# Nanobody variants against a GSKIP domain-containing protein

The target was a GSKIP domain-containing protein from Metschnikowiaceae.

Target sequence: MSLAEDLTKIAYEYKSYFPLCSLVRNNGDELSIQIETQEGSLLTVVVCERGWSLKGSERYYDTFEALMNIQSPRFRDTFANELLDKLQALVD

Starting nanobody binder, numbered sequentially: EVQLVESGGGLVQAGGSLRLSCAASGSIENADVVGWYRQAPGKQRVVVASILRGGMLLYSNSVKGRFTISRDNAKNTVYLQMNSLKPEDTAVYYCWLKDPRGNMYWGQGTQVTVSS

Predicted starting complex, target first:
């Protein structure tokens, strides 16, 4: 799966977690995700062979979720609640 | 097969603390999930706290800030520190483990009773 497909899948999967979450491509430049977090932060997220990062950052994360857990406490809480729901479903 | 044995339950007044322990008969380090569920009388079992592979800790909203899950891999033991206990925390607490092959193991449970 290409990096562009990874970005597209993630933007779609997490669209409802944010007030703004859109794929952006400028003049054939690399594809990115523009995010406004629930805290009001404006982020540009990219992915390369080294992993997920904020555009212009040299810090890389293995997953989009790892990056966003650091950037947005409300994302972290929403993601944790989804995992708890899956654990609860194991005993239902 | 992994056997899980809980201890540390008992009767405590509201506002008090208890520490639960869960001794495993085998290694817990590589479990997909290890943690605690509880079941109050007449209710279904619900998740309390878990440790995922990789170390991520999860807490239900009802215990967040009051309970702390931890583990000691050398002793194959999982702990649940319960502070600021409330009557609604009264339940049988079950230690639980899911291994990488998908097998699920439960302890026999330990009763926690919180009086007002």
């Amino acid at each position: 799966m290409s990096l562009a497909e990874d970005l597209t899948k993630i933007a779609y999967e997490y669209k409802s977690y944010f007030p703004l979450c859109s794929l952006v491509r400028n003049n054939g430049d690399e594809l990115s995700i523009q995010i406004e977090t629930q805290e009001g932060s404006l982020l540009t997220v990219v992915v390369c062979e080294r992993g997920w990062s904020l555009k212009g950052s040299e810090r890389y994360y293995d997953t989009f979720e790892a990056l966003m857990n650091i950037q947005s406490p409300r994302f972290r809480d929403t993601f944790a609640n989804e995992l708890l729901d899956k654990l609860q479903a194991l005993v239902d | 097969e992994v056997q899980l044995v809980e201890s540390g339950g008992g009767l405590v007044q509201a506002g008090g603390s208890l520490r639960l322990s869960c001794a495993a008969s085998g290694s817990i380090e590589n479990a997909d999930v290890v943690g605690w569920y509880r079941q109050a009388p007449g209710k279904q079992r619900v998740v309390v706290a878990s440790i995922l592979r990789g170390g991520m800790l999860l807490y239900s909203n009802s215990v967040k800030g009051r309970f702390t899950i931890s583990r000691d891999n050398a002793k194959n033991t999982v702990y649940l520190q319960m502070n600021s206990l409330k009557p609604e925390d009264t339940a049988v607490y079950y230690c639980w483990l899911k291994d990488p092959r998908g097998n699920m193991y439960w302890g026999q449970g330990t009763q926690v009773t919180v009086s007002s």

All structures and binding outcomes here were computed predictions, and none was measured in an experiment.

## 1. M56L, K98L and M104Q

The binder edits M56L, K98L and M104Q were inferior to the starting design by the score. In CDR2, M56 had rested on target F79 and L83, whereas leucine reached only F79. In CDR3, position 98 still only grazed target L90, while Q104 added a hydrogen bond to the L90 backbone. Binder V47 lost target L87, so reduced hydrophobic packing may have outweighed the new bond. The starting sequence remained the working design.

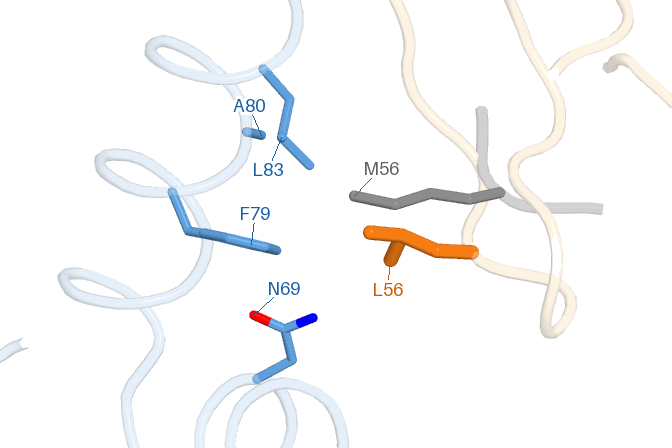
M56L near target N69, F79, A80 and L83, with the old side chain gray, the new one orange and target residues blue. In every panel, a dashed line is a polar contact in that particular model; the discussion ignores those that don't recur across predictions.

## 2. V33I, S50F and M56L

By the score, V33I, S50F and M56L together were superior. Position 33 in CDR1 kept its contact with target L87. In CDR2, S50 had scarcely reached L87, but phenylalanine packed against target L84 and L87, plausibly giving these helical leucines a better nonpolar partner. L56 exchanged target L83 for E65, A66 and N69 while keeping F79. Binder framework residues Y37, R45 and V47 also gained contacts with target L87, V91 and Q88, respectively. All three edits entered the working design.

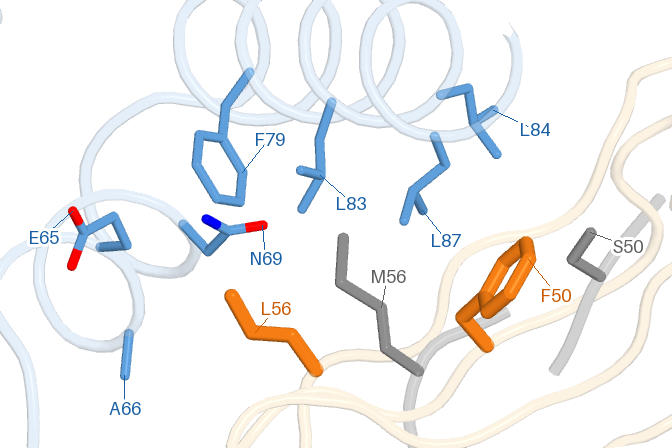
M56L and S50F with target E65, A66, N69, F79, L83, L84 and L87.

## 3. F50V, G54T and L56P

The variant with F50V, G54T and L56P was far inferior by the score, and no reliable complex was predicted. Valine may have been too small to replace F50 against target L84 and L87. Threonine at 54, near target D62, and proline at 56 could also have constrained the CDR2 backbone.

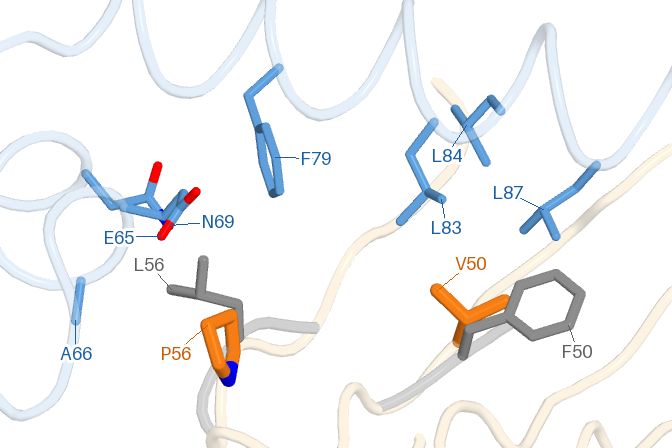
L56P and F50V with target E65, A66, N69, F79, L83, L84 and L87.

## 4. G54K and Y59Q

Combining G54K with Y59Q gave a far inferior score and left the binder's placement uncertain. G54 had only brushed target D62, and Y59 target L84, so lost contacts explained little. The original residues may instead have supported the shape of CDR2.

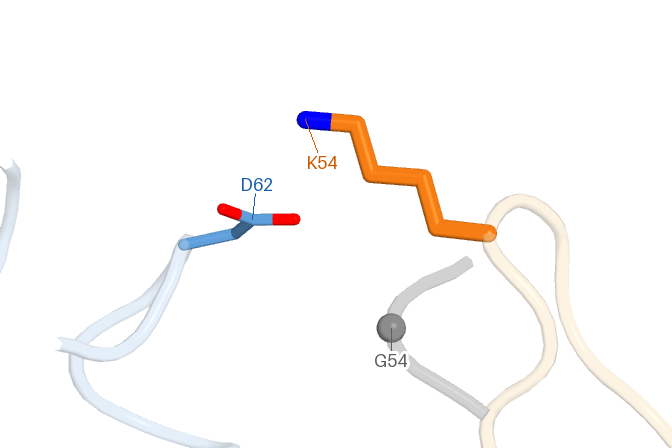
G54K beside target D62.

## 5. L56V and M104Y

With L56V and M104Y, the design was far superior by the score. The shorter valine kept target A66 and N69 but gave up E65 and F79. Y104 lay against target L90, as M104 had in the working design. A compact residue at 56 and a broad ring at 104 may have fitted better, although the contacts did not explain the size of the gain or separate the edits. Both were carried into the working design.

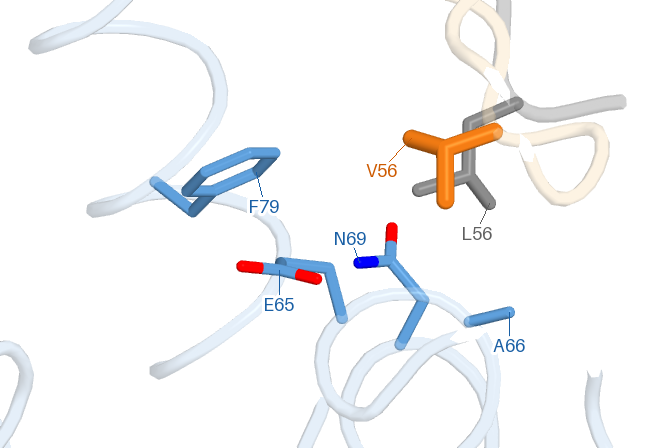
L56V with target E65, A66, N69 and F79.

## 6. F50M and L58I

The score rated F50M with L58I far inferior to the new working design. M50 added target L83 to the L84 and L87 contacts, while position 58 traded L83 for F79 and kept A80 and L84. However, binder Y37 lost both its packing and its hydrogen bond to target L87, and binder V47 lost its packing on Q88. Changing side-chain shape in CDR2 apparently disturbed the framework's fit.

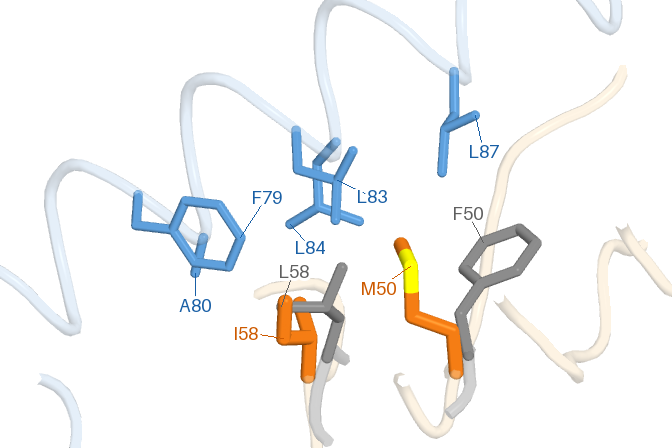
L58I and F50M with target F79, A80, L83, L84 and L87.

## 7. F50T and L58E

F50T plus L58E proved far inferior by the score, with no dependable binding position. F50 and L58 had together covered target A80, L83, L84 and L87. A small polar residue and a carboxylate were probably poor partners for that nonpolar surface.

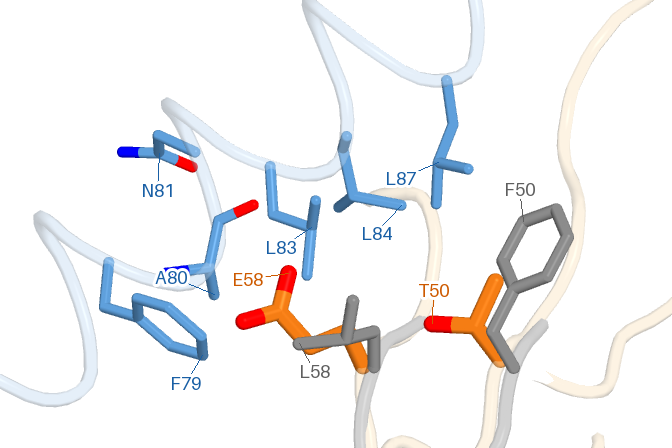
L58E and F50T, overlaid on the earlier pose, with target F79, A80, N81, L83, L84 and L87.

## 8. F50S and V56M

Restoring two starting residues through F50S and V56M was far inferior by the score. S50 lost target L84 and made only marginal contact with L87, while M56 kept N69 but exchanged A66 for F79. Removing the ring probably left the two target leucines less well covered, though methionine may also have contributed.

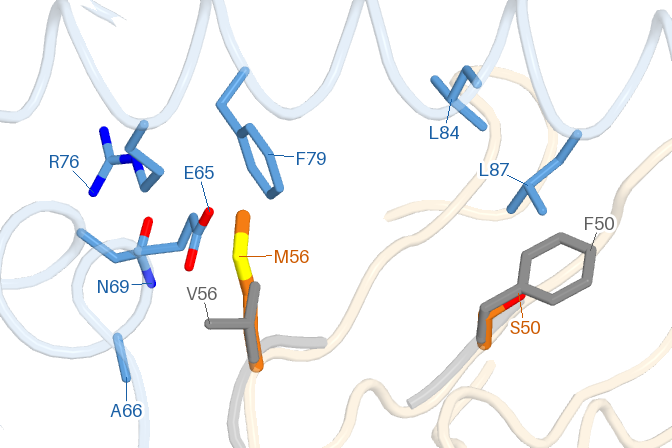
V56M and F50S with target E65, A66, N69, R76, F79, L84 and L87.

## 9. G54A, L58D and Y59S

A far inferior score followed G54A, L58D and Y59S, and the complex could not be modelled with confidence. G54 and Y59 had touched the target only lightly, but L58 had packed against target A80, L83 and L84. Placing a charge there was a likely cost, since burying aspartate strips away its water.

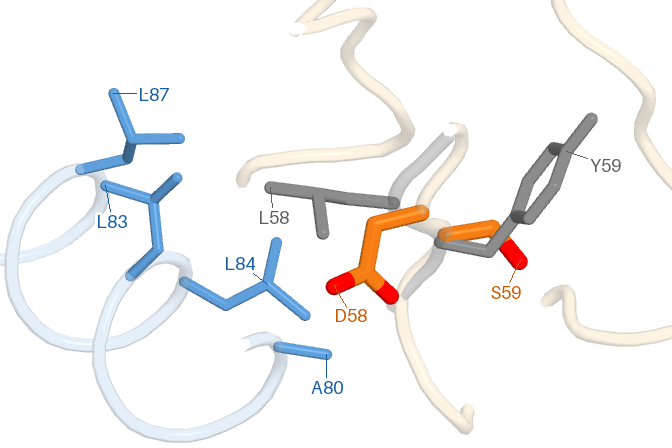
L58D and Y59S, overlaid on the earlier pose, with target A80, L83, L84 and L87.

## 10. G54T and V56L

G54T and V56L made the design far inferior by the score. T54 lost glycine's faint contacts with target D62, T63 and A66. L56 met target F79 instead of A66 and N69, and binder L52 lost F79. This suggested a rearranged CDR2, which either edit could have caused.

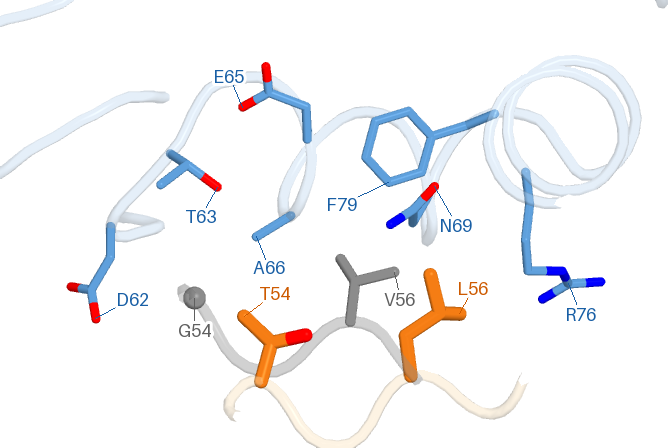
V56L and G54T with target D62, T63, E65, A66, N69, R76 and F79.

## 11. F50M and Y104L

Replacing two aromatic residues through F50M and Y104L was far inferior by the score. Neither new side chain held a consistent contact, whereas the rings had covered target L84, L87 and L90. Binder L58 also lost target L84. Hydrophobic character alone seemed insufficient to preserve the fit.

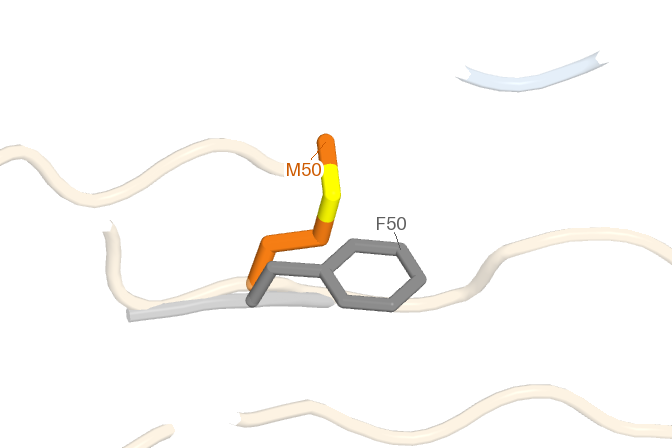
F50M, with the old binder overlaid on the new pose and no target residue near enough to draw.

## 12. R53W, V56I and Y59P

The set R53W, V56I and Y59P scored as far inferior. W53 packed on target T63, which arginine had only skimmed along with D62. I56 contacted target E65 in place of A66 and N69, and position 59 stayed marginal at target L84. The new contacts may not have made up for those of valine, and proline may have strained the backbone.

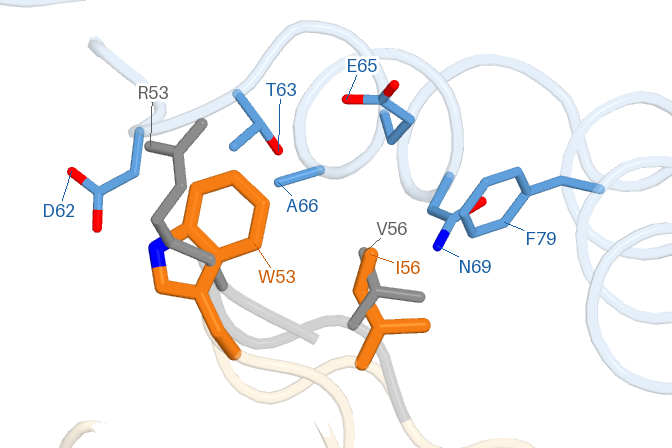
V56I and R53W with target D62, T63, E65, A66, N69 and F79.

## 13. F50V, L52V and V56A

Shrinking three side chains with F50V, L52V and V56A was far inferior by the score. V50 kept target L87 but lost L84, V52 kept L83 but lost F79, and A56 retained only a light touch on N69. Binder V47 also stopped packing on target Q88. The smaller residues probably left the interface underfilled.

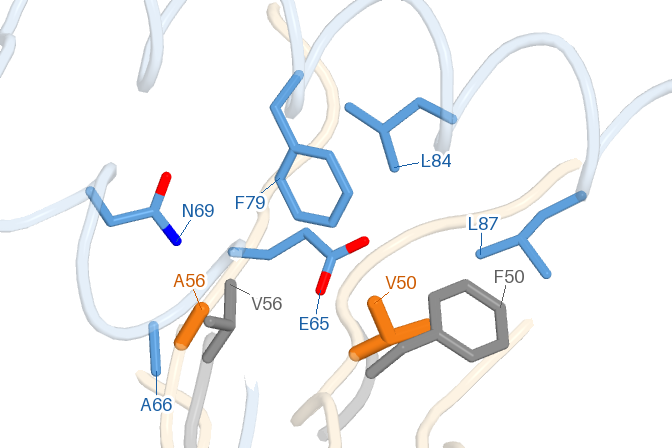
V56A and F50V with target E65, A66, N69, F79, L84 and L87.

## 14. F50S, V56M and Y104M

By the score, the reversions F50S, V56M and Y104M were far inferior. S50 again hardly reached target L87, M56 lay against target N69, F79 and A80, and M104 kept target L90. Binder V47 lost its packing on target Q88. Of the accepted edits only V33I remained, and it was evidently not enough to sustain the gains.

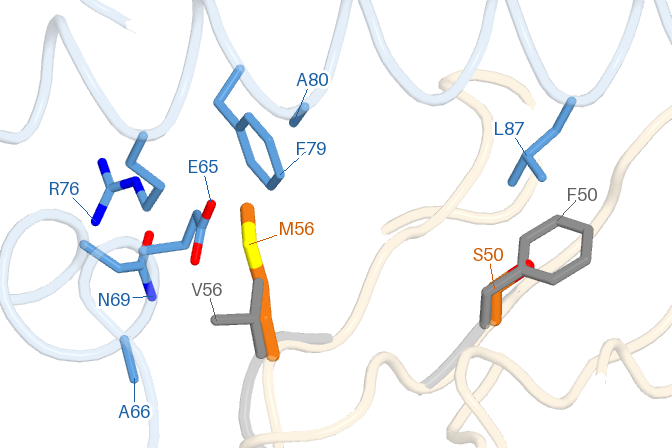
V56M and F50S with target E65, A66, N69, R76, F79, A80 and L87.

## 15. F50W, L58E and Y59F

F50W, L58E and Y59F yielded a far inferior score and no trustworthy arrangement of the two proteins. Glutamate again replaced a leucine facing target A80, L83 and L84, a probable mismatch. The effects of a larger ring at 50 and of removing the hydroxyl at 59 could not be judged separately.

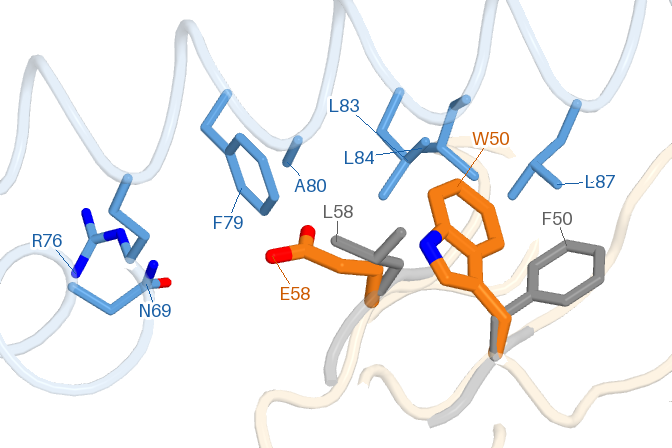
L58E and F50W, overlaid on the earlier pose, with target N69, R76, F79, A80, L83, L84 and L87.

## 16. R53S and G54H

The pair R53S and G54H was far inferior by the score. H54 hydrogen-bonded to target D62 and packed on D62 and T63, where glycine had made only slight contact. However, S53 no longer reached these residues, and binder V56 lost target A66 and N69. Engaging the target loop may have drawn CDR2 away from the adjacent helix.

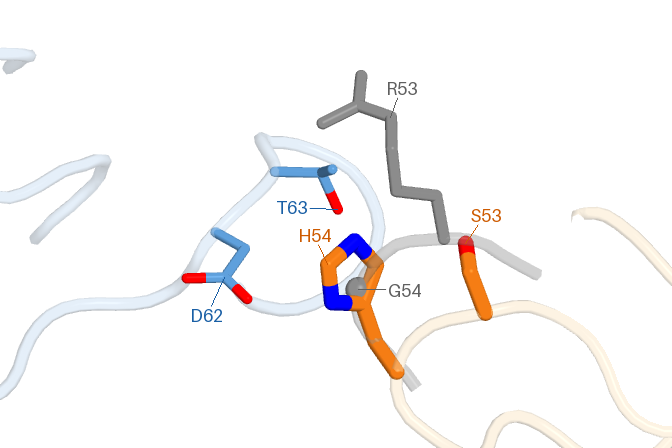
G54H and R53S with target D62 and T63.

## 17. R53G, V56D and Y59N

With R53G, V56D and Y59N, the score was far inferior and the binding mode unresolved. R53 and Y59 had been peripheral, while V56 had rested on target A66 and N69. Aspartate there, near target E65, together with the loss of arginine near target D62, may have made CDR2 too negative for this acidic region.

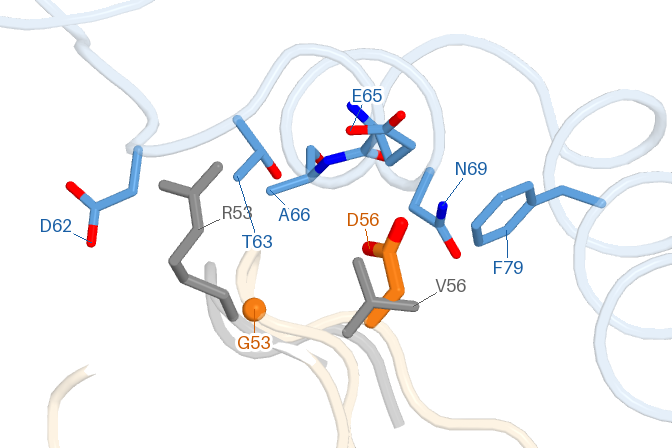
V56D and R53G, overlaid on the earlier pose, with target D62, T63, E65, A66, N69 and F79.

## 18. G54F, W96S and Y104E

The variant carrying G54F, W96S and Y104E was far inferior by the score. F54 packed on target D62 and T63, and binder I33 regained contact with target L87. In CDR3, however, W96 had covered target L87 and L90, and Y104 had covered L90; neither polar replacement kept a stable contact. Binder F50 also lost target L84. The lost aromatic packing probably outweighed the additions.

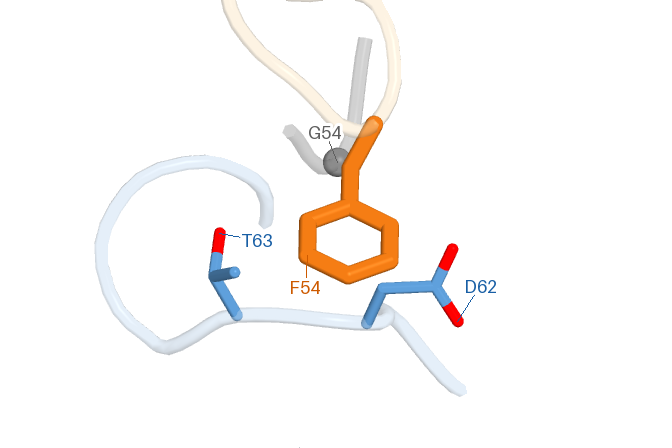
G54F with target D62 and T63.

## 19. L52Q, G54S and L58W

Together, L52Q, G54S and L58W were far inferior by the score, and no convincing complex emerged. Glutamine put a polar group where L52 had met target F79 and L83, and tryptophan may have been too bulky for the site of L58. Serine could also have restricted the backbone at 54.

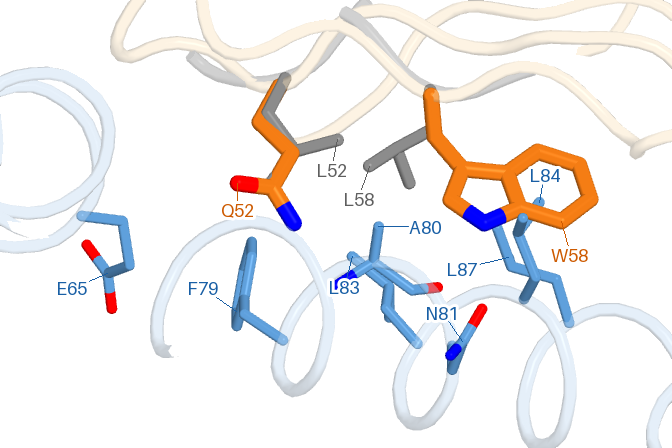
L58W and L52Q, overlaid on the earlier pose, with target E65, F79, A80, N81, L83, L84 and L87.

## Final design and target preferences

Variant 5 was the best design overall. It carried V33I, S50F, M56V and M104Y relative to the start, was far superior to it by the score, and had a confidently predicted interface.

Final sequence: EVQLVESGGGLVQAGGSLRLSCAASGSIENADIVGWYRQAPGKQRVVVAFILRGGVLLYSNSVKGRFTISRDNAKNTVYLQMNSLKPEDTAVYYCWLKDPRGNYYWGQGTQVTVSS

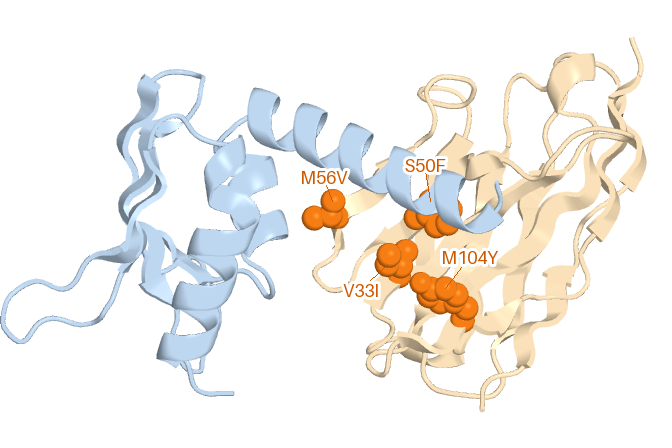
The final complex, with the target pale blue, the binder pale orange and side chains that differ from the start as orange spheres.

The predictions favored nonpolar coverage of the helical target surface from F79 to V91. In CDR2, this meant phenylalanine at 50 against target L84 and L87, leucine at 52 against F79 and L83, and leucine at 58 against A80, L83 and L84. A compact valine at 56 suited target A66 and N69. In CDR3, aromatic W96 and Y104 covered target L90, with W96 also reaching L87.

The unedited framework supplied the rest of the modelled interface. Binder Y37 hydrogen-bonded to the backbone of target L87, and the backbones of binder R45 and V47 bonded to target Q88. Binder V46 and V47 added packing along the same helix, while Y37, R45 and W106 enclosed target V91.

Because edits always came in groups, preferences at single positions remained inferences. The predictions favored keeping G54 and Y59 despite their slight contacts, and did not reward variants that packed against target D62 and T63. They argued against acidic residues at binder positions 56 and 58, smaller or polar replacements at 50 and 52, and removal of the aromatic rings in CDR3.